The target is the bacterial ATP-dependent Clp protease adapter protein ClpS.

Target sequence: MSQNDQQGDVATQKKSKTKAQKPRLFKVIFHNDDYTTMEFVVRALEVIFNKSPAEATQIMLRIHKRGQGVAGVYSREVAETKVHQTKEWARQEGHPLMVTMEPE

Starting nanobody, numbered sequentially along the chain: QVQLQESGGGLVQAGGSLRLSCVASGRSFRLIDVVWFRQAPGKERKFVAAINGRAAGYAESVKGRFTISRDNAKNTVHLQMNSLKPEDTAVYYCHSDDEEVQETYWGKGTQVTVSS

Co-folded model of the target and the binder:
Amino acid sequence: MSQNDQQGDVATQKKSKTKAQKPRLFKVIFHNDDYTTMEFVVRALEVIFNKSPAEATQIMLRIHKRGQGVAGVYSREVAETKVHQTKEWARQEGHPLMVTMEPE
Amino acid sequence: QVQLQESGGGLVQAGGSLRLSCVASGRSFRLIDVVWFRQAPGKERKFVAAINGRAAGYAESVKGRFTISRDNAKNTVHLQMNSLKPEDTAVYYCHSDDEEVQETYWGKGTQVTVSS
Repeated sequence: MSQNDQQGDVATQKKSKTKAQKPRLFKVIFHNDDYTTMEFVVRALEVIFNKSPAEATQIMLRIHKRGQGVAGVYSREVAETKVHQTKEWARQEGHPLMVTMEPE
Repeated sequence: QVQLQESGGGLVQAGGSLRLSCVASGRSFRLIDVVWFRQAPGKERKFVAAINGRAAGYAESVKGRFTISRDNAKNTVHLQMNSLKPEDTAVYYCHSDDEEVQETYWGKGTQVTVSS
């Protein structure tokens, strides 16, 4: 069962939330590359992921030094939205930033 | 249920201005974190601007022309659009995540048409 929300005036596609477990949380992960600027990474973390300037800088440095860093932890729906928003913004600005999500 | 509602769209001449508003209705929800997107017919949805509790960010194509702001007293987010160009023609959507309950909300959009 997949959810799909890439349409224009999207209300998020209906997701199925059926089982016992309370919301499974997902980490959103930024991956380092040689082309995305540090300034864009900090701005995305501040604006999309609601990080303070200090937190955003620390995460950016971790991405640079360790190859990746966690931008935040959210339910599936929120994480998917933030991944898509960040990737869309990055592409518009010419950055190949890779953003993924995985269960915490 | 929370629903977001955009307003303030319309037809305007190139070089003109419009002010869009995004409000929340339904159960009480504070509009703190808002992202504006736009979508022209047949095109992908594009990021425009975002605001949260401490910062604002803009797509390069609108930087210096658009200003996002929040009026906490009215629980409203505005997008002031100046120096409008025909390429700004699109349906504009506001979007907000409620991180306390881990839900996401979208408006139905407001049309902006900029004529030459």

All structures and binding changes here come from a computer model's assessment of predicted interfaces, not from measurement.

## Round 1: N52→Y

The binder's N52, in CDR2, hydrogen bonds to the backbone of target E46 and V47 and rests against target N50. With tyrosine there, predicted binding is greatly reduced, and the model finds no reliable pose. A bulky ring probably cannot reproduce the short amide's backbone bonds. The starting design remains the reference.

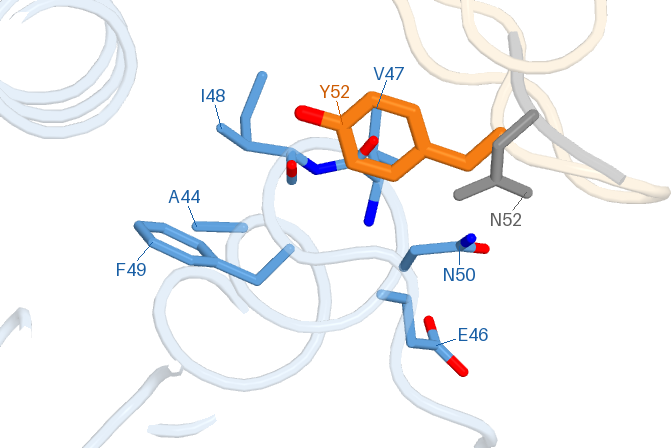
N52→Y laid onto the earlier pose near target E46, V47 and N50, with the old side chain gray, the new one orange and target residues blue. Dashes in these pictures mark polar contacts in a single prediction; some don't hold up in repeat predictions, and the text doesn't count them.

## Round 2: A59→L

A59, in CDR2, only grazes target W89, Q92 and E93. Leucine is predicted to be harmless, with no real gain. It sits against target Q92, and binder F37 picks up target H84. There seems to be room here but little reward for filling it, and alanine stays.

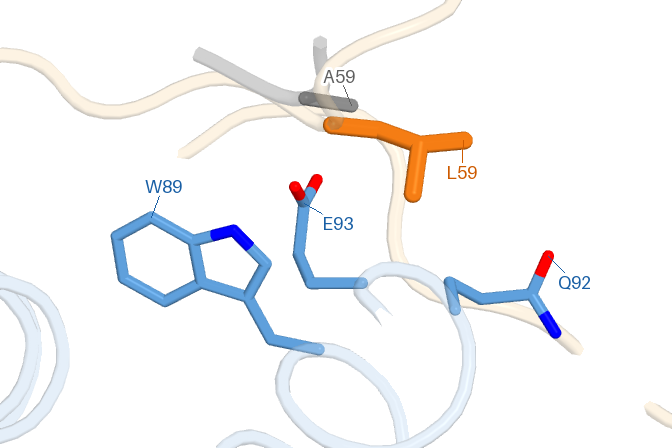
A59→L beside target W89, Q92 and E93.

## Round 3: A55→R

A55, also in CDR2, lightly brushes target R43 and V47. The calculation disfavors arginine, which is dropped. The pose becomes uncertain, perhaps because a long cation fits poorly beside the target's own R43.

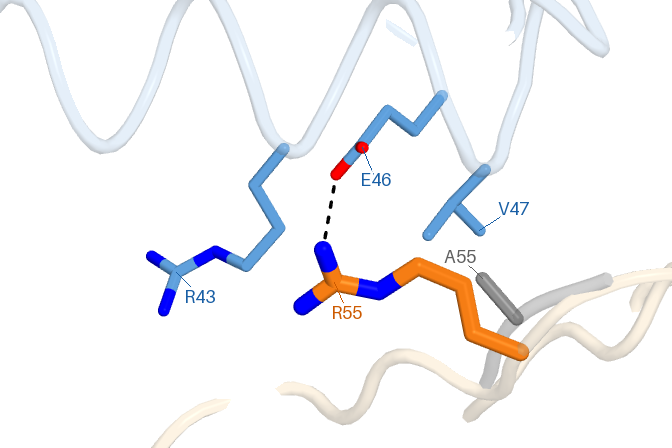
A55→R near target R43, E46 and V47.

## Round 4: R54→Q and A56→E

In CDR2, R54 hydrogen bonds to the backbone of target N50 and lies along K51 and S52, while A56 makes a backbone hydrogen bond with target R43. The pair is predicted to weaken binding and is not kept. No dependable pose emerges. Losing arginine's reach or adding an acid could each be responsible.

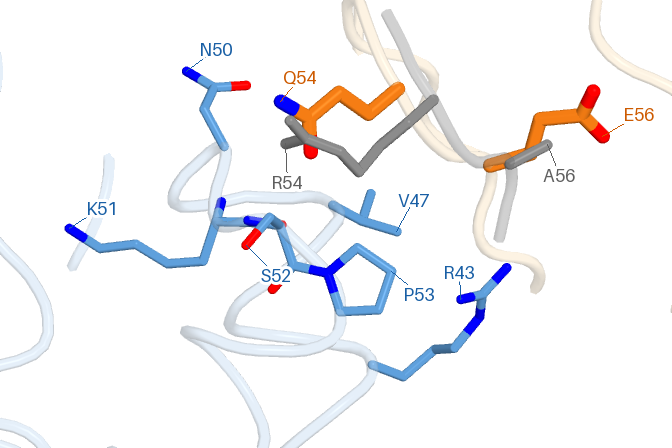
R54→Q and A56→E with target R43, N50, K51 and S52.

## Round 5: T104→R

T104, in CDR3, rests on target E77. Arginine is inferior by the score, so threonine stays. A salt bridge might look available, but the model cannot place this variant with confidence. Size may matter more than complementary charge here.

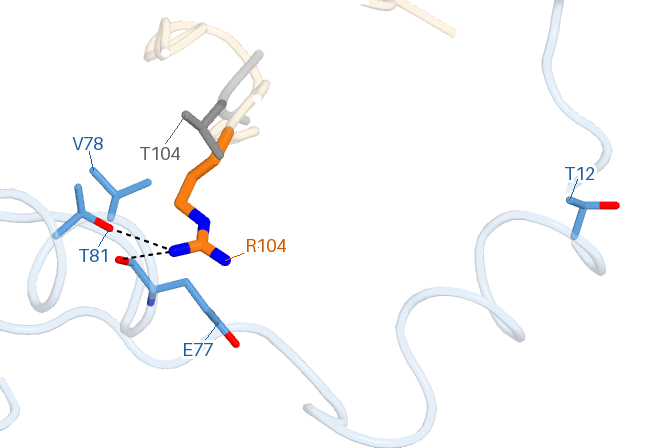
T104→R near target E77, V78 and T81.

## Round 6: E103→A

E103, in CDR3, makes only glancing contact with target V78. With alanine, predicted binding is essentially unchanged. The light contact persists, while binder R54 loses its bond to the backbone of target N50. Neither that bond nor the glutamate appears essential, and the reference stands.

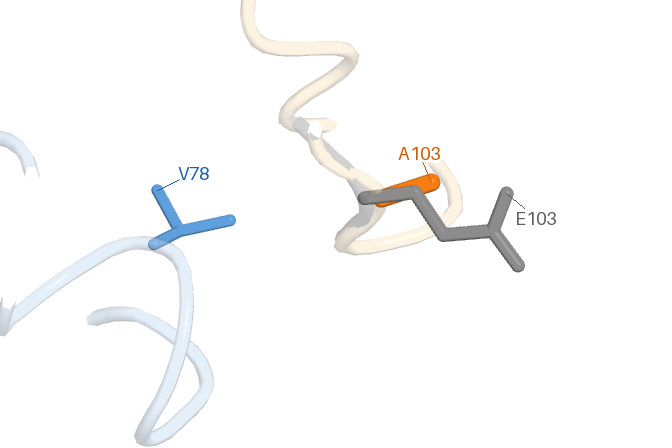
E103→A beside target V78.

## Round 7: V35→L

V35, in CDR1, sits at the edge of contact with target I48 and Q85. Leucine is predicted to be harmful and is discarded. The binding pose is left unresolved; the longer, differently branched side chain may crowd the interface or disturb the nanobody's own packing.

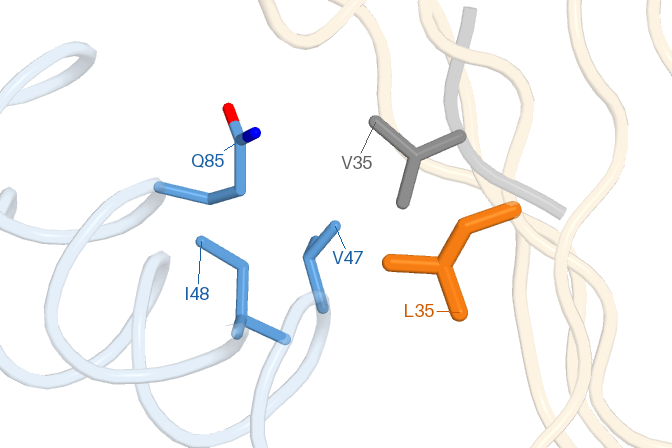
V35→L near target V47, I48 and Q85.

## Round 8: F29→Y and A56→T

F29, in CDR1, has no consistent target contact, and A56, in CDR2, bonds through its backbone to target R43. The calculation strongly favors the pair, which becomes the new reference.

Y29 still makes no lasting contact, and T56 keeps the same backbone bond. Elsewhere, binder framework R45 gains a salt bridge with target E88. The local contacts do not explain so large a gain, and neither mutation can be credited alone.

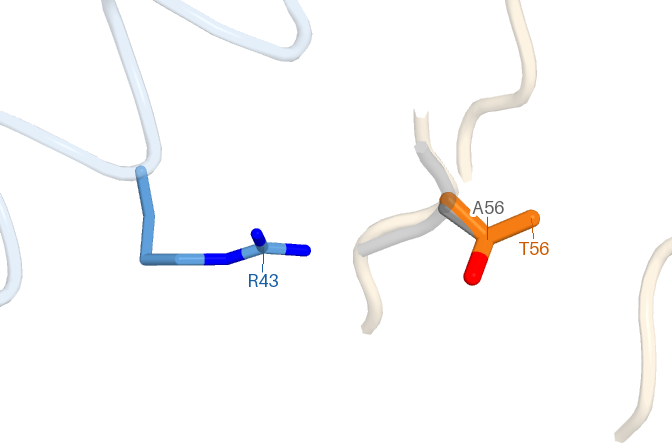
A56→T beside target R43.

## Round 9: I32→D

I32, in CDR1, has no stable contact with the target. Aspartate reduces predicted binding and is not carried forward. It makes no lasting contact either, but the bridge from binder R45 to target E88 disappears. The effect is presumably indirect, perhaps through loop shape or added negative charge.

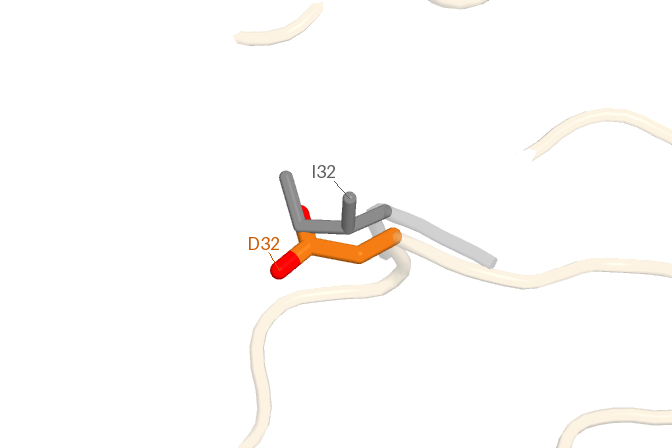
I32→D, with no target residue close enough to draw.

## Round 10: A50→W and G57→R

Both positions are in CDR2: A50 skims target V47, and G57 skims R43 and V47. This variant is far inferior by the score and is set aside. It has no credible pose. Two large side chains probably overfill a close approach to the target helix, though their effects cannot be separated.

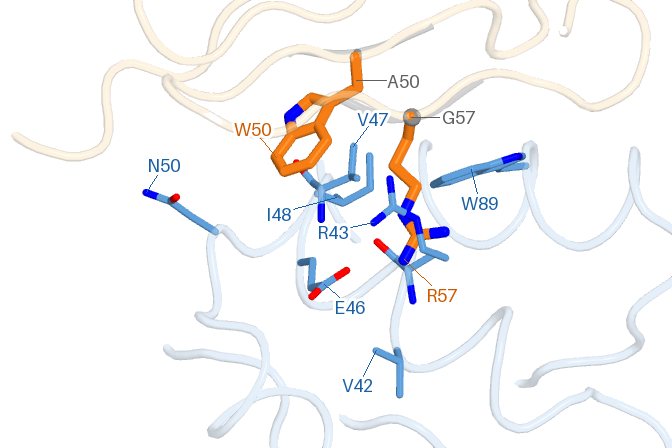
A50→W and G57→R laid onto the earlier pose near target R43, V47 and W89.

## Round 11: G57→P and Q102→G

G57 lies lightly against target R43 and V47. Q102, in CDR3, nestles against target Y74 and S75 and hydrogen bonds with both the backbone and side chain of S75. Together the mutations are predicted to weaken binding severely, so both are dropped. The model settles on no firm pose. Glycine removes the bonding amide and proline restricts the backbone, and either could be costly.

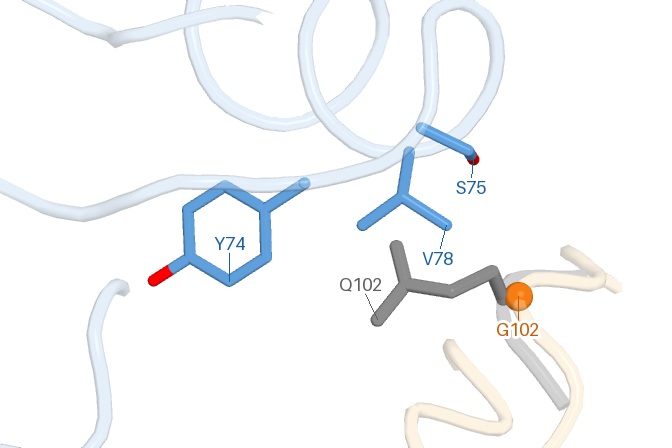
Q102→G laid onto the earlier pose near target Y74, S75 and V78.

## Round 12: D97→E

D97, in CDR3, forms a salt bridge with target K82 and leans on V78. Glutamate is heavily disfavored by the calculation, and aspartate stays. The pose is no longer trustworthy although the charge is the same, which suggests that this site needs the shorter reach.

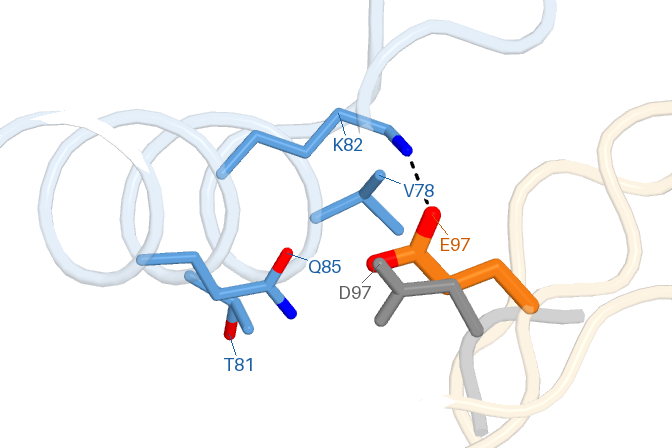
D97→E near target V78, T81 and K82.

## Round 13: D33→N

D33, in CDR1, just reaches target N50. Asparagine is predicted to be helpful and joins Y29 and T56 in the reference.

Its own contact remains faint, but binder A50 now settles onto target V47. Binder N52 loses its bond to the V47 backbone, the R45 bridge to target E88 goes, and binder E44 comes near that like-charged residue. These mixed changes do not clearly explain the gain, though shedding a charge with no evident partner may help.

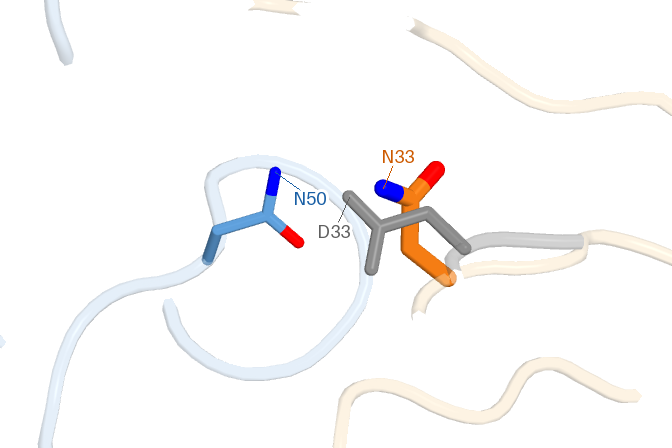
D33→N beside target N50.

## Round 14: N33→Y and A59→Q

N33 is in marginal contact with target N50, as is A59 with target W89, Q92 and E93. The combination is inferior by the score, leaving the reference as it is.

Y33 lies against target I48 and hydrogen bonds to Q85, while Q59 remains peripheral. Binder N52 trades its bond to the target E46 backbone for one to V47. Binder A50 loses its packing on V47, and binder E99 its bond to target N50. The new contacts may cost better ones, but neither mutation is isolated.

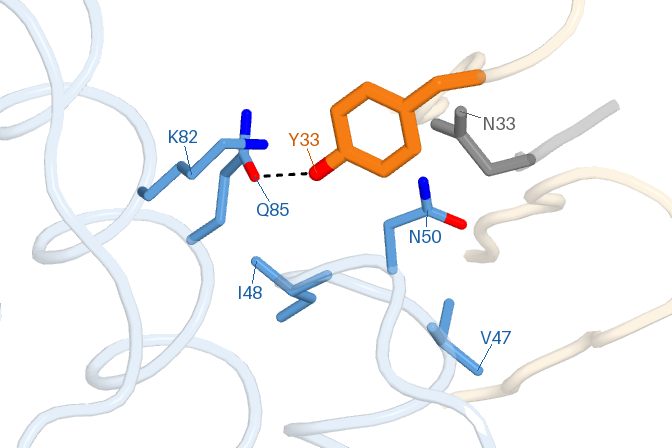
N33→Y near target I48, N50 and Q85.

## Round 15: A50→F

A50 now sits directly against target V47. With phenylalanine, predicted binding is sharply reduced, so alanine stays. No convincing pose is found. As with the variant carrying tryptophan here, the likely problem is too little room for a ring.

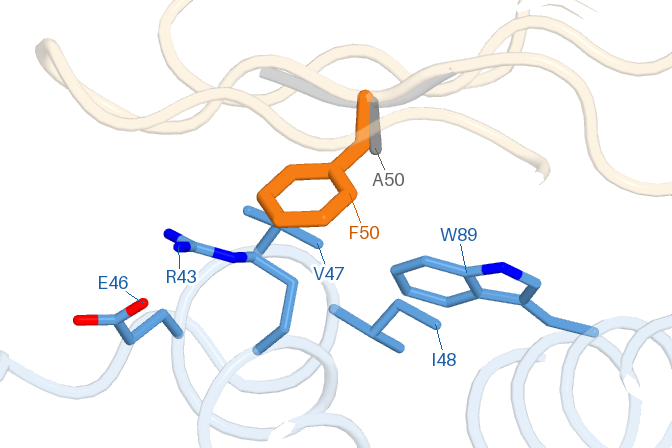
A50→F laid onto the earlier pose near target V47, I48 and W89.

## Round 16: A55→K and T104→K

A55 grazes target E46 and V47, while T104 hydrogen bonds to target E77 and fits against V78 and T81. The two lysines are predicted to be very harmful and are not kept.

The pose shifts. K55 lies along target E46 and V47 and bonds to N50, but K104 retains only faint contact with target E77 and T81. Binder A50, N52 and E99 change contacts as in round 14. Arginine was disfavored at each position separately, so both probably suit long cations poorly.

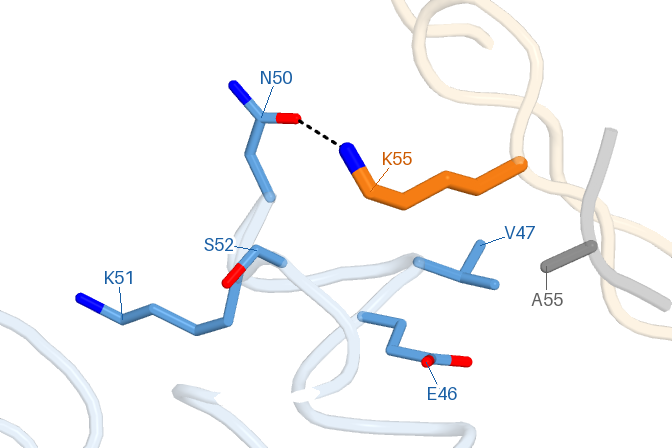
A55→K near target E46, V47 and N50.

## What ClpS wants from a binder

The best design carries F29→Y, D33→N and A56→T. Its modelled interface is confident, and it is far superior to the start by the score.

Final sequence: QVQLQESGGGLVQAGGSLRLSCVASGRSYRLINVVWFRQAPGKERKFVAAINGRATGYAESVKGRFTISRDNAKNTVHLQMNSLKPEDTAVYYCHSDDEEVQETYWGKGTQVTVSS

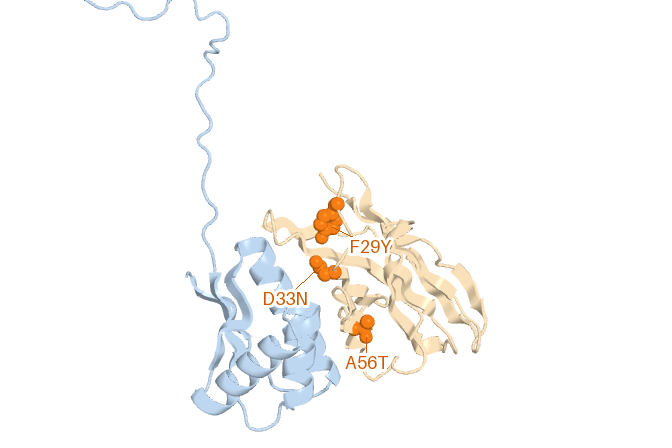
The final complex, with the target pale blue, the binder pale orange and the changed side chains as orange spheres.

Against target R43 to N50, the predictions favor a compact CDR2: small A50 on V47, the N52 amide bonding to the E46 backbone, and T56 bonding through its backbone to R43.

Along target Y74 to Q85, they favor precisely sized polar residues in CDR3: short, acidic D97 for K82 and small, hydroxyl-bearing T104 for E77. Binder E99 also bridges to K82, Q102 bonds to S75, and H95 bonds to Q85, which V35 also contacts. In the framework, F47 covers target W89 and E44 pairs with target R91. Of these, E99, H95, F47 and E44 are never mutated, and Q102 only in a pair.

In CDR1, the predictions prefer neutral N33 and I32 to aspartate. Binder positions 59 and 103 tolerate the single substitutions tried. The calculation argues against rings at 50 and 52, long cations at 55 and 104, and even one extra carbon at 35 or 97.